User: The target site has a single tryptophan, a broad aromatic side chain in a strand. What surrounds it, and what does the starting binder place there? The target is a DUF4242 domain-containing protein from Actinomadura, and the binder is a 71-residue minibinder.
Target sequence: MPRYLVQRNFADGLFIPVDADGAKACLDVVEENAKHGVTWVHSYVSPDKSVSYCIYDGPSPAAIREAAQAANLPADQITEVSVLDPYFYH
Starting binder: DFLVIEPRLDEKGNQYMVFTDYEPSDDPYYYDVKVVAFDKNVEFVGERTGTVSKYNAYKGVDDIIDEIINQ

Modelled complex:
Amino acid sequence: MPRYLVQRNFADGLFIPVDADGAKACLDVVEENAKHGVTWVHSYVSPDKSVSYCIYDGPSPAAIREAAQAANLPADQITEVSVLDPYFYH
Amino acid sequence: DFLVIEPRLDEKGNQYMVFTDYEPSDDPYYYDVKVVAFDKNVEFVGERTGTVSKYNAYKGVDDIIDEIINQ
Repeated sequence: MPRYLVQRNFADGLFIPVDADGAKACLDVVEENAKHGVTWVHSYVSPDKSVSYCIYDGPSPAAIREAAQAANLPADQITEVSVLDPYFYH
Repeated sequence: DFLVIEPRLDEKGNQYMVFTDYEPSDDPYYYDVKVVAFDKNVEFVGERTGTVSKYNAYKGVDDIIDEIINQ
């Protein structure tokens, strides 16, 4: 399955507390993603909370965008990526 | 100094949500991390701190996650 890097910009900052409320919000995203055939791998949130870099496995950029729209999340850039194999380091 | 959020399944298919806060360590080749996990019912499962190598941070954190959810 293809892997995508999804950049999300948050003009007012992404607020996801590390508590039950934040966990609930994230688990709702997982449930929504499943409806669109996409799998959330993990996300990196910048220190100032203005941007996230989300790694997804999915069948197409369109599926990633549909999942984002349904979850009310921005998808400002979607780039297909490959996983680097560590033994390719020279 | 940055946050990683990841959904996780255990070997039985139980769903977790894991938050990992990364901070620079005194050793420039390491991160200090704090890992916090919640289950599918939004119940707190546990938290752990640790130090992981920058060159294999995902494996180091993955081991910490396993300690939380398999305990």

Reply: That residue is target Trp40. Near it are helix residues, including Ala23, Cys26 and Leu27, and the strand running through Ser43 to Val45. In the starting model, binder Ile5, Pro7 and Met17 all pack against Trp40. Binder Phe19 and Phe38 lie against the helix and the loop around target Val18. The structures are models, and whether each change strengthens, weakens or maintains binding was likewise computed, not measured.

User: Start with binder Met17, in the second strand, which touches target Cys26, Leu27 and Trp40. What happens in a round with M17K?

Reply: M17K is predicted to be strongly deleterious, so the starting design remains the reference. Methionine offers a flexible, nonpolar side chain to three largely nonpolar neighbours. With lysine, the model no longer places this residue reliably against the target. A likely reason is that a positive charge is costly to bury among such residues.

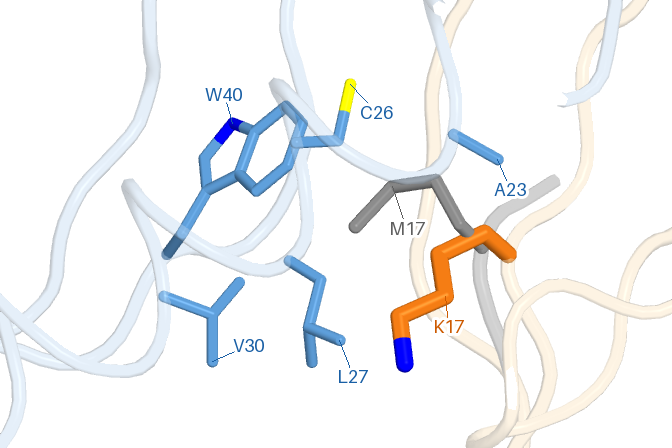
M17K in close-up, with the old side chain in gray, the new one in orange and target residues Cys26, Leu27 and Trp40 among those in blue. Only one of the repeated predictions is pictured each time, with dashes for its possible hydrogen bonds; only those that persist from model to model count as bonds in the text.

User: The next round combines three changes to the reference: L3V in the first strand, F19L in the second and F38Y in the third. How does the set fare?

Reply: Predicted binding is much weaker with the three together, and the reference stays put. Val3 keeps the backbone hydrogen bond with target Val45 and also reaches Val18. Tyr38 still packs on Asp19, Ala20 and Ala23, and its side chain gains a hydrogen bond to the backbone of Ala20. Leu19, however, loses Phe19's contacts with Ile16 and Cys26. That smaller, non-aromatic side chain may contribute to the drop, but the round can't separate the three changes.

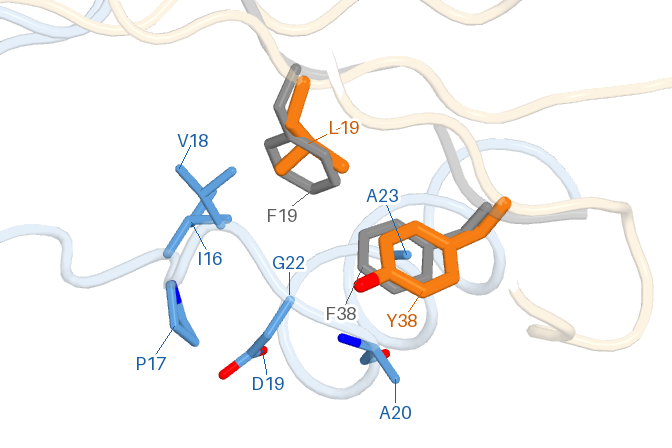
F19L and F38Y beside target residues Ile16, Val18, Ala20 and Ala23.

User: Binder Gln15 sits in the second strand and packs on target Leu27. What does Q15A do?

Reply: The modelled interface deteriorates, clearly though not drastically, so Gln15 stays. Alanine has no steady contact with the target, whereas glutamine's longer side chain reaches Leu27. Losing that reach probably explains the result.

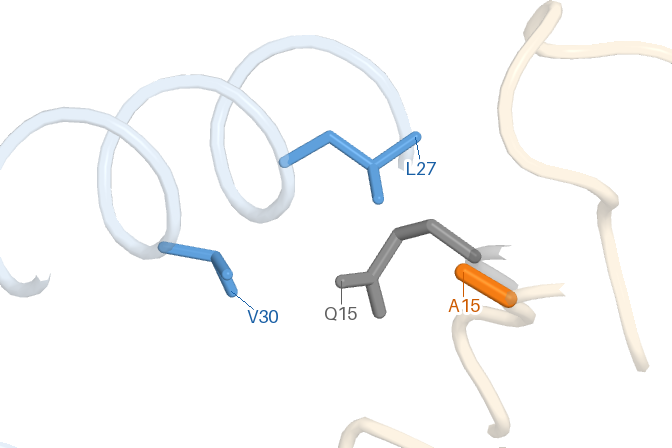
Q15A near target residues Leu27 and Val30.

User: Now V4A, in the first strand, where binder Val4 rests against target Tyr44. Does trimming the side chain matter?

Reply: It is predicted to be beneficial, and V4A is carried into the reference. Ala4 still packs on Tyr44, so the listed contact is the same before and after. Perhaps a smaller side chain simply suits the space beside that tyrosine better, but the contacts alone don't show why.

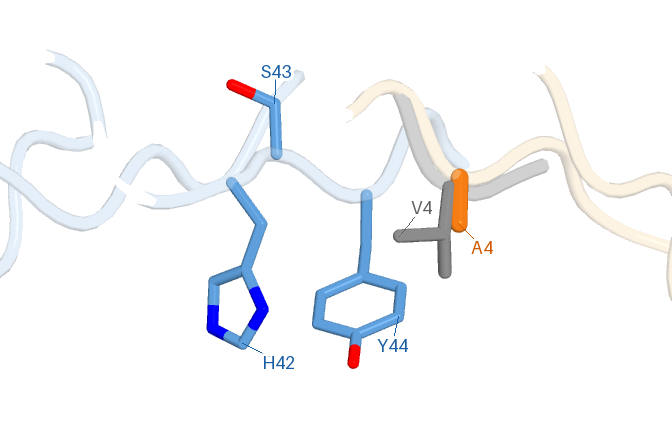
V4A against target Tyr44, with His42 and Ser43 alongside.

User: Two positions earlier in that strand, binder Phe2 packs on target Tyr44 and Pro47. What about F2M?

Reply: This one is predicted to be neutral, and the reference keeps Phe2. Met2 holds on to Tyr44 but loses Pro47. Both side chains are large and nonpolar, which may be why the exchange costs so little.

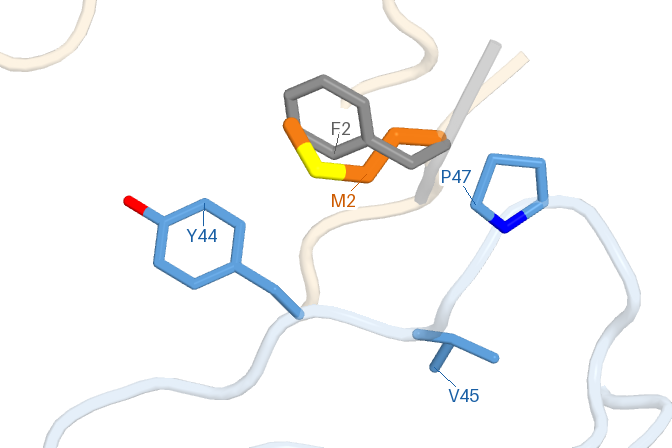
F2M at the edge of the site, near target residues Tyr44 and Pro47.

User: Between those two lies binder Leu3, whose backbone hydrogen-bonds with target Val45. What does L3M do?

Reply: Predicted binding is essentially unchanged, so Leu3 remains. The hydrogen bond belongs to the backbone, and it persists with methionine. Elsewhere, binder Phe38 loses its contact with target Ala20, without a visible penalty overall. One nonpolar side chain replacing another of similar size is a mild change.

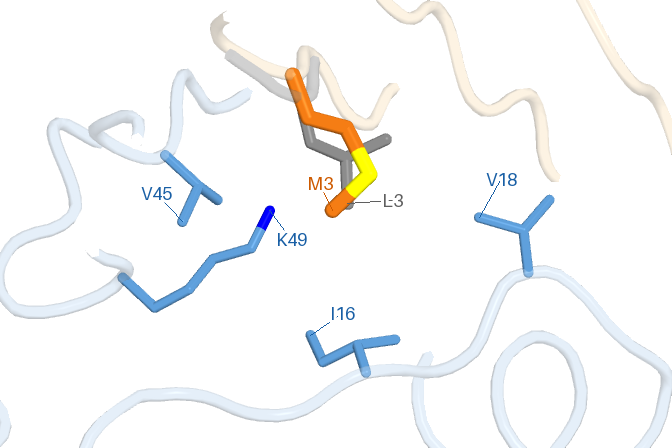
L3M with target residues Val18 and Val45 among those drawn.

User: Another round makes three changes at once: A4Y and P7L in the first strand, plus F38D in the third. How does that combination do?

Reply: The modelled interface deteriorates severely, and none of the three is kept. In the reference, Ala4 meets Tyr44, Pro7 meets Val30 and Trp40, and Phe38 covers Val18, Asp19, Ala20 and Ala23. None of the replacements is placed reliably against the target. Asp38 would put a negative charge near the target's own Asp19, a plausible source of trouble, but the blame can't be divided among the changes.

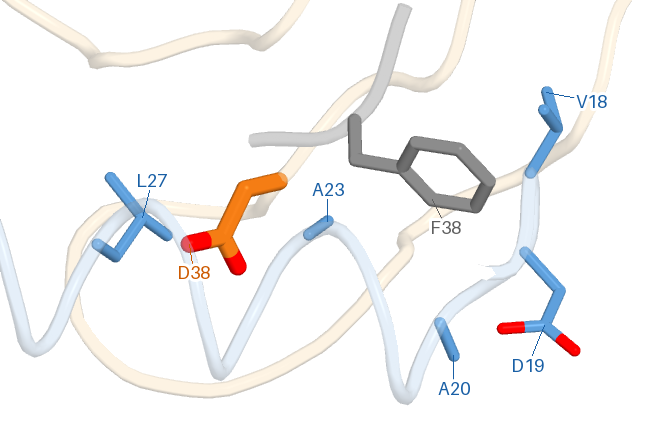
F38D facing target residues Val18, Asp19, Ala20 and Ala23.

User: Binder position 4 now holds alanine. What if it becomes isoleucine, A4I, as the only change?

Reply: A4I is predicted to be deleterious, by a plain margin, so alanine stays. Ile4 still packs on Tyr44, and neighbouring Ile5 even picks up Val45, while Phe38 loses Val18. Since alanine also did better than valine here, extra bulk at this position seems unwelcome.

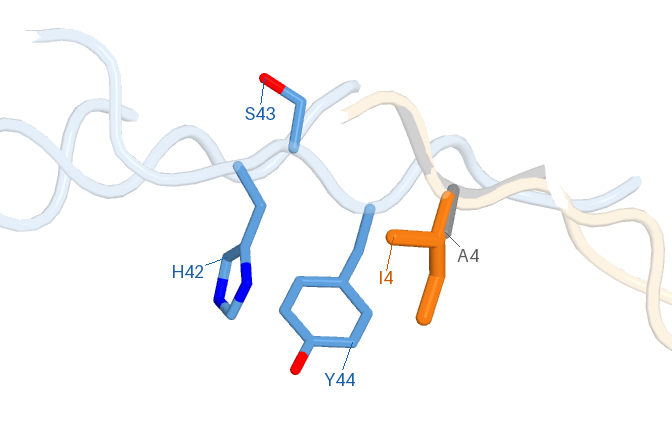
A4I against target Tyr44, with His42 and Ser43 nearby.

User: The next three changes come together: L3F in the first strand, Y22M in the second and V42W in a loop. Binder Val42 packs on target Ala20 and Lys24, while Tyr22 only grazes Tyr44. What is the result?

Reply: Much weaker predicted binding, so all three are dropped. Trp42 actually gains contacts, adding Ala23 and Leu27, and binder Asn56 picks up packing and a hydrogen bond with target Tyr87. Phe3 keeps its backbone bond to Val45. Against that, Met22 has no steady contact, and Phe2 loses Pro47. The contacts don't account for so large a loss, and no single change can be blamed.

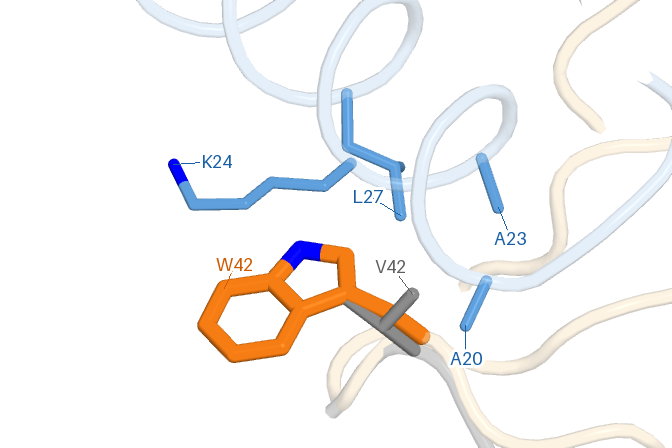
V42W over target residues Ala20, Ala23, Lys24 and Leu27.

User: Binder Val36, in the third strand, touches only target Val18. Does V36E, which brings in a charge, matter?

Reply: Hardly: the change is predicted to be neutral, and the reference retains valine. Glu36 still packs on Val18. With just one target contact, this spot may be open enough for a charged side chain to be tolerated.

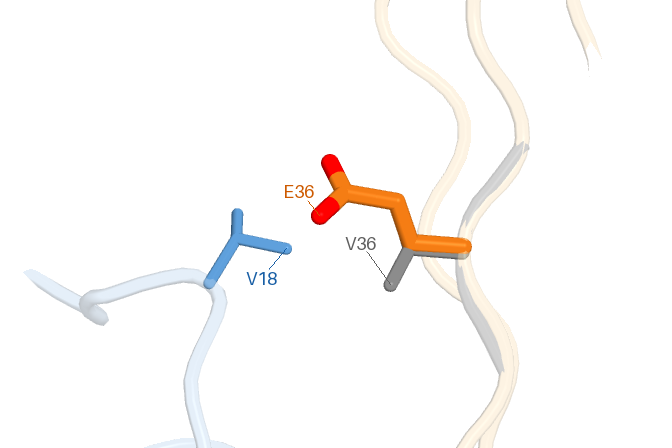
V36E beside target Val18.

User: What about the very first binder residue, Asp1, which sits in a loop and makes only marginal contact with target Pro47? The change is D1S.

Reply: Predicted binding is stronger, and D1S joins V4A in the reference. Ser1 makes the same marginal contact with Pro47, and Phe38 no longer reaches Val18. Nothing in the contacts explains the gain. Removing a negative charge may help, but that is only a guess.

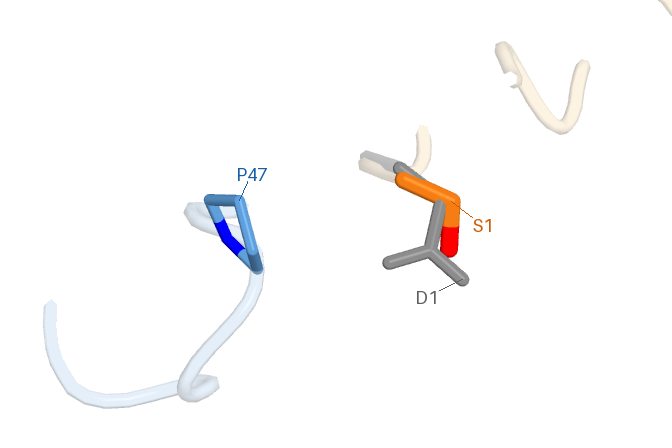
D1S at the edge of the interface, near target Pro47.

User: Back to binder Phe38, which in this reference packs on target Asp19, Ala20 and Ala23. What does F38N do on its own?

Reply: It is predicted to be strongly deleterious, and phenylalanine stays. Asn38 touches the same three target residues, and Gln15 and Met17 even gain contacts elsewhere, with Leu27 and Ala23. So a list of neighbours misses the difference. The likely cost is swapping a large aromatic side chain for a small polar one.

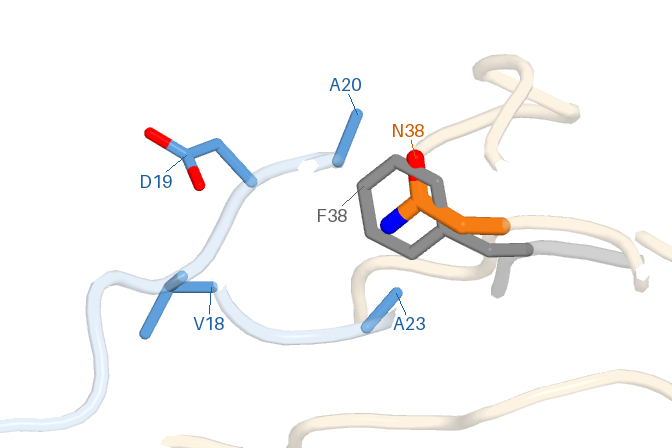
F38N among target residues Val18, Asp19, Ala20 and Ala23.

User: Three more changes arrive together: M17I in the second strand, F38Y in the third and V42Y in the loop. How do they do?

Reply: As a set they are predicted to be beneficial, and all three enter the reference. Ile17 keeps Cys26, Leu27 and Trp40 and adds Ala23. Tyr38 keeps its contacts and adds Val18. Tyr42 exchanges Ala23 for Leu27 while holding Ala20 and Lys24, and Gln15 regains Leu27. The side chains stay nonpolar or aromatic where they meet the helix, which probably suits it, but the gain belongs to the trio until the changes are tested apart.

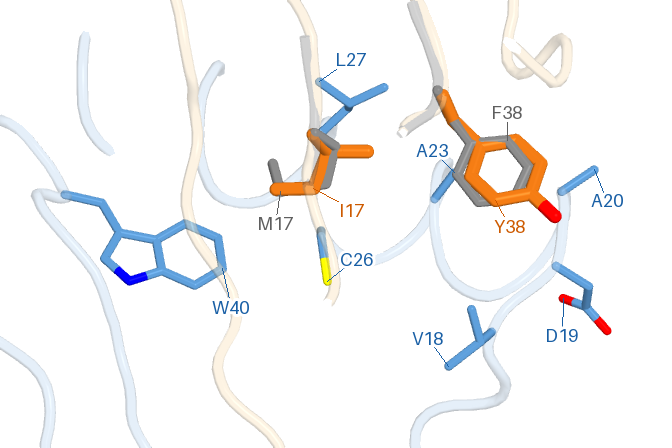
M17I and F38Y against target residues Val18, Ala23, Cys26, Leu27 and Trp40.

User: Binder Ile5, in the first strand, packs on target Cys26 and Trp40, and its backbone hydrogen-bonds with Ser43. What follows from I5N?

Reply: The modelled interface deteriorates sharply, so Ile5 is retained. Asn5 only skims Val41 and His42, and the backbone bond with Ser43 disappears. Phe2 also loses Pro47, and Ile17 loses Trp40. A polar side chain is probably a poor substitute for a nonpolar one beside Cys26 and Trp40.

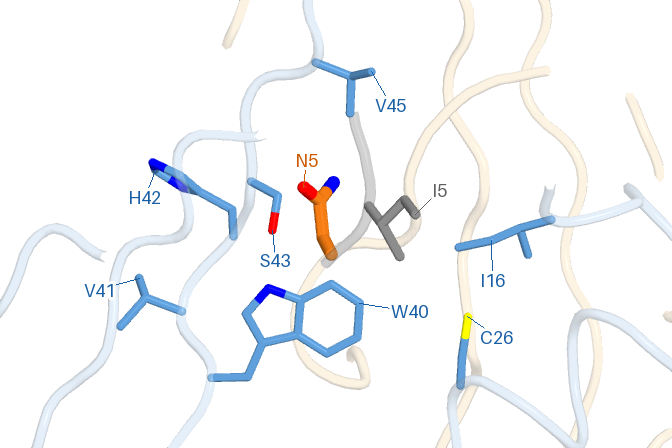
I5N near target residues Cys26, Trp40 and Ser43.

User: Now a round with F2Y in the first strand, and I17A and Y22L in the second. What becomes of the reference with all three?

Reply: Predicted binding is far weaker, and the reference is unchanged. Tyr2 keeps Pro47 but not Tyr44. Ala17 still meets Ala23, Cys26 and Leu27 but no longer Trp40, and Leu22 has no steady contact. Ile5 and Phe19 both lose Cys26, although Leu3 gains Val45 and Phe19 gains Gly22. The shorter side chain at 17 is a reasonable suspect, though the round doesn't isolate it.

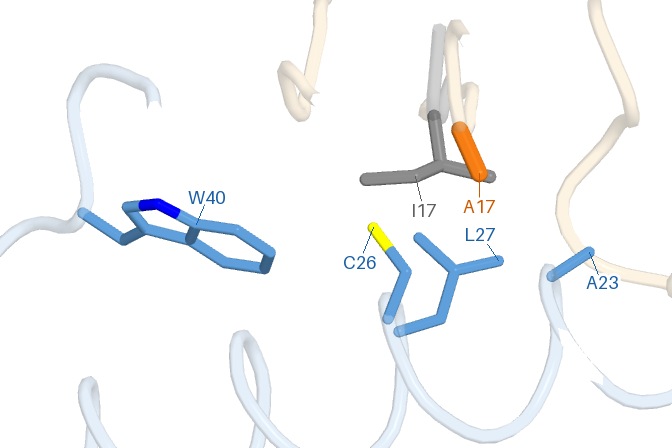
I17A beside target residues Ala23, Cys26, Leu27 and Trp40.

User: Binder Tyr38 came in with two other changes. What if it alone reverts, Y38F?

Reply: The reversal makes little difference to predicted binding, and the reference keeps tyrosine. Phe38 still packs on Val18, Asp19 and Ala23 but not Ala20, while Tyr42 gains Ala23. Both side chains are large and aromatic, which seems to be what counts here. Tyrosine's hydroxyl is therefore unlikely to be the main source of the trio's gain.

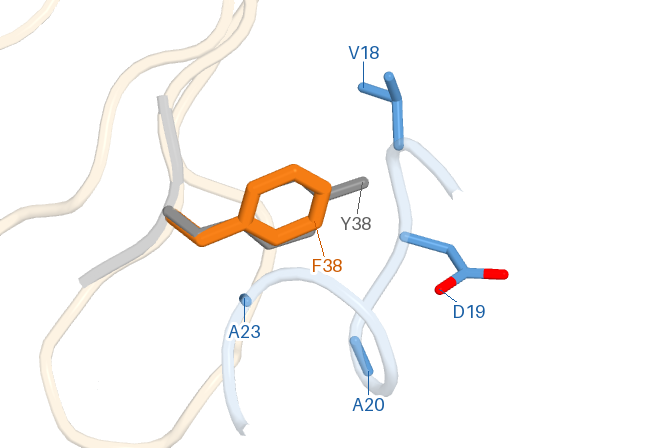
Y38F against target residues Val18, Asp19, Ala20 and Ala23.

User: Which design stands at the end, and what does this target want from a binder?

Reply: The best design is the reference carrying D1S, V4A, M17I, F38Y and V42Y, with predicted binding far stronger than the starting design's.
Final binder: SFLAIEPRLDEKGNQYIVFTDYEPSDDPYYYDVKVVAYDKNYEFVGERTGTVSKYNAYKGVDDIIDEIINQ

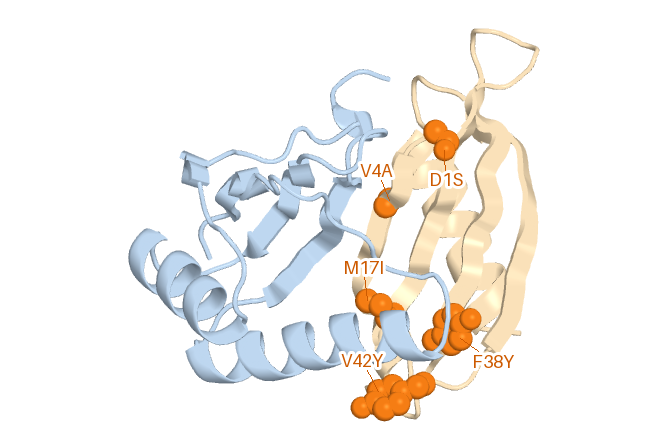
The whole final complex, with the target in pale blue, the binder in pale orange and the changed side chains as orange spheres.

The predictions favor a nonpolar core on the binder. Position 5 wants isoleucine, not asparagine, against Cys26 and Trp40. Position 17 also wants a nonpolar side chain: lysine fails there, isoleucine does well within its trio, and alanine may be too short, though it was tried only in company.

At 38, facing Val18 through Ala23, the need is for a large aromatic. Phenylalanine and tyrosine serve about equally, asparagine fails alone, and aspartate appears only in a failed set. Phe19 covers the same patch, and leucine there is doubtful but unproven.

Near Tyr44, keep position 4 small: alanine is favored over both valine and isoleucine. Keep Gln15 for its reach to Leu27. Tyrosine at 42 is promising but was never isolated, and tryptophan there is unresolved.

Positions 2 and 3 accept methionine, and 36 accepts even glutamate, so they leave room for other design needs. Serine at 1 is favored over aspartate, for reasons the contacts don't reveal. Above all, avoid putting polar or charged side chains at 5, 17 or 38, and don't judge a change by its contact count alone.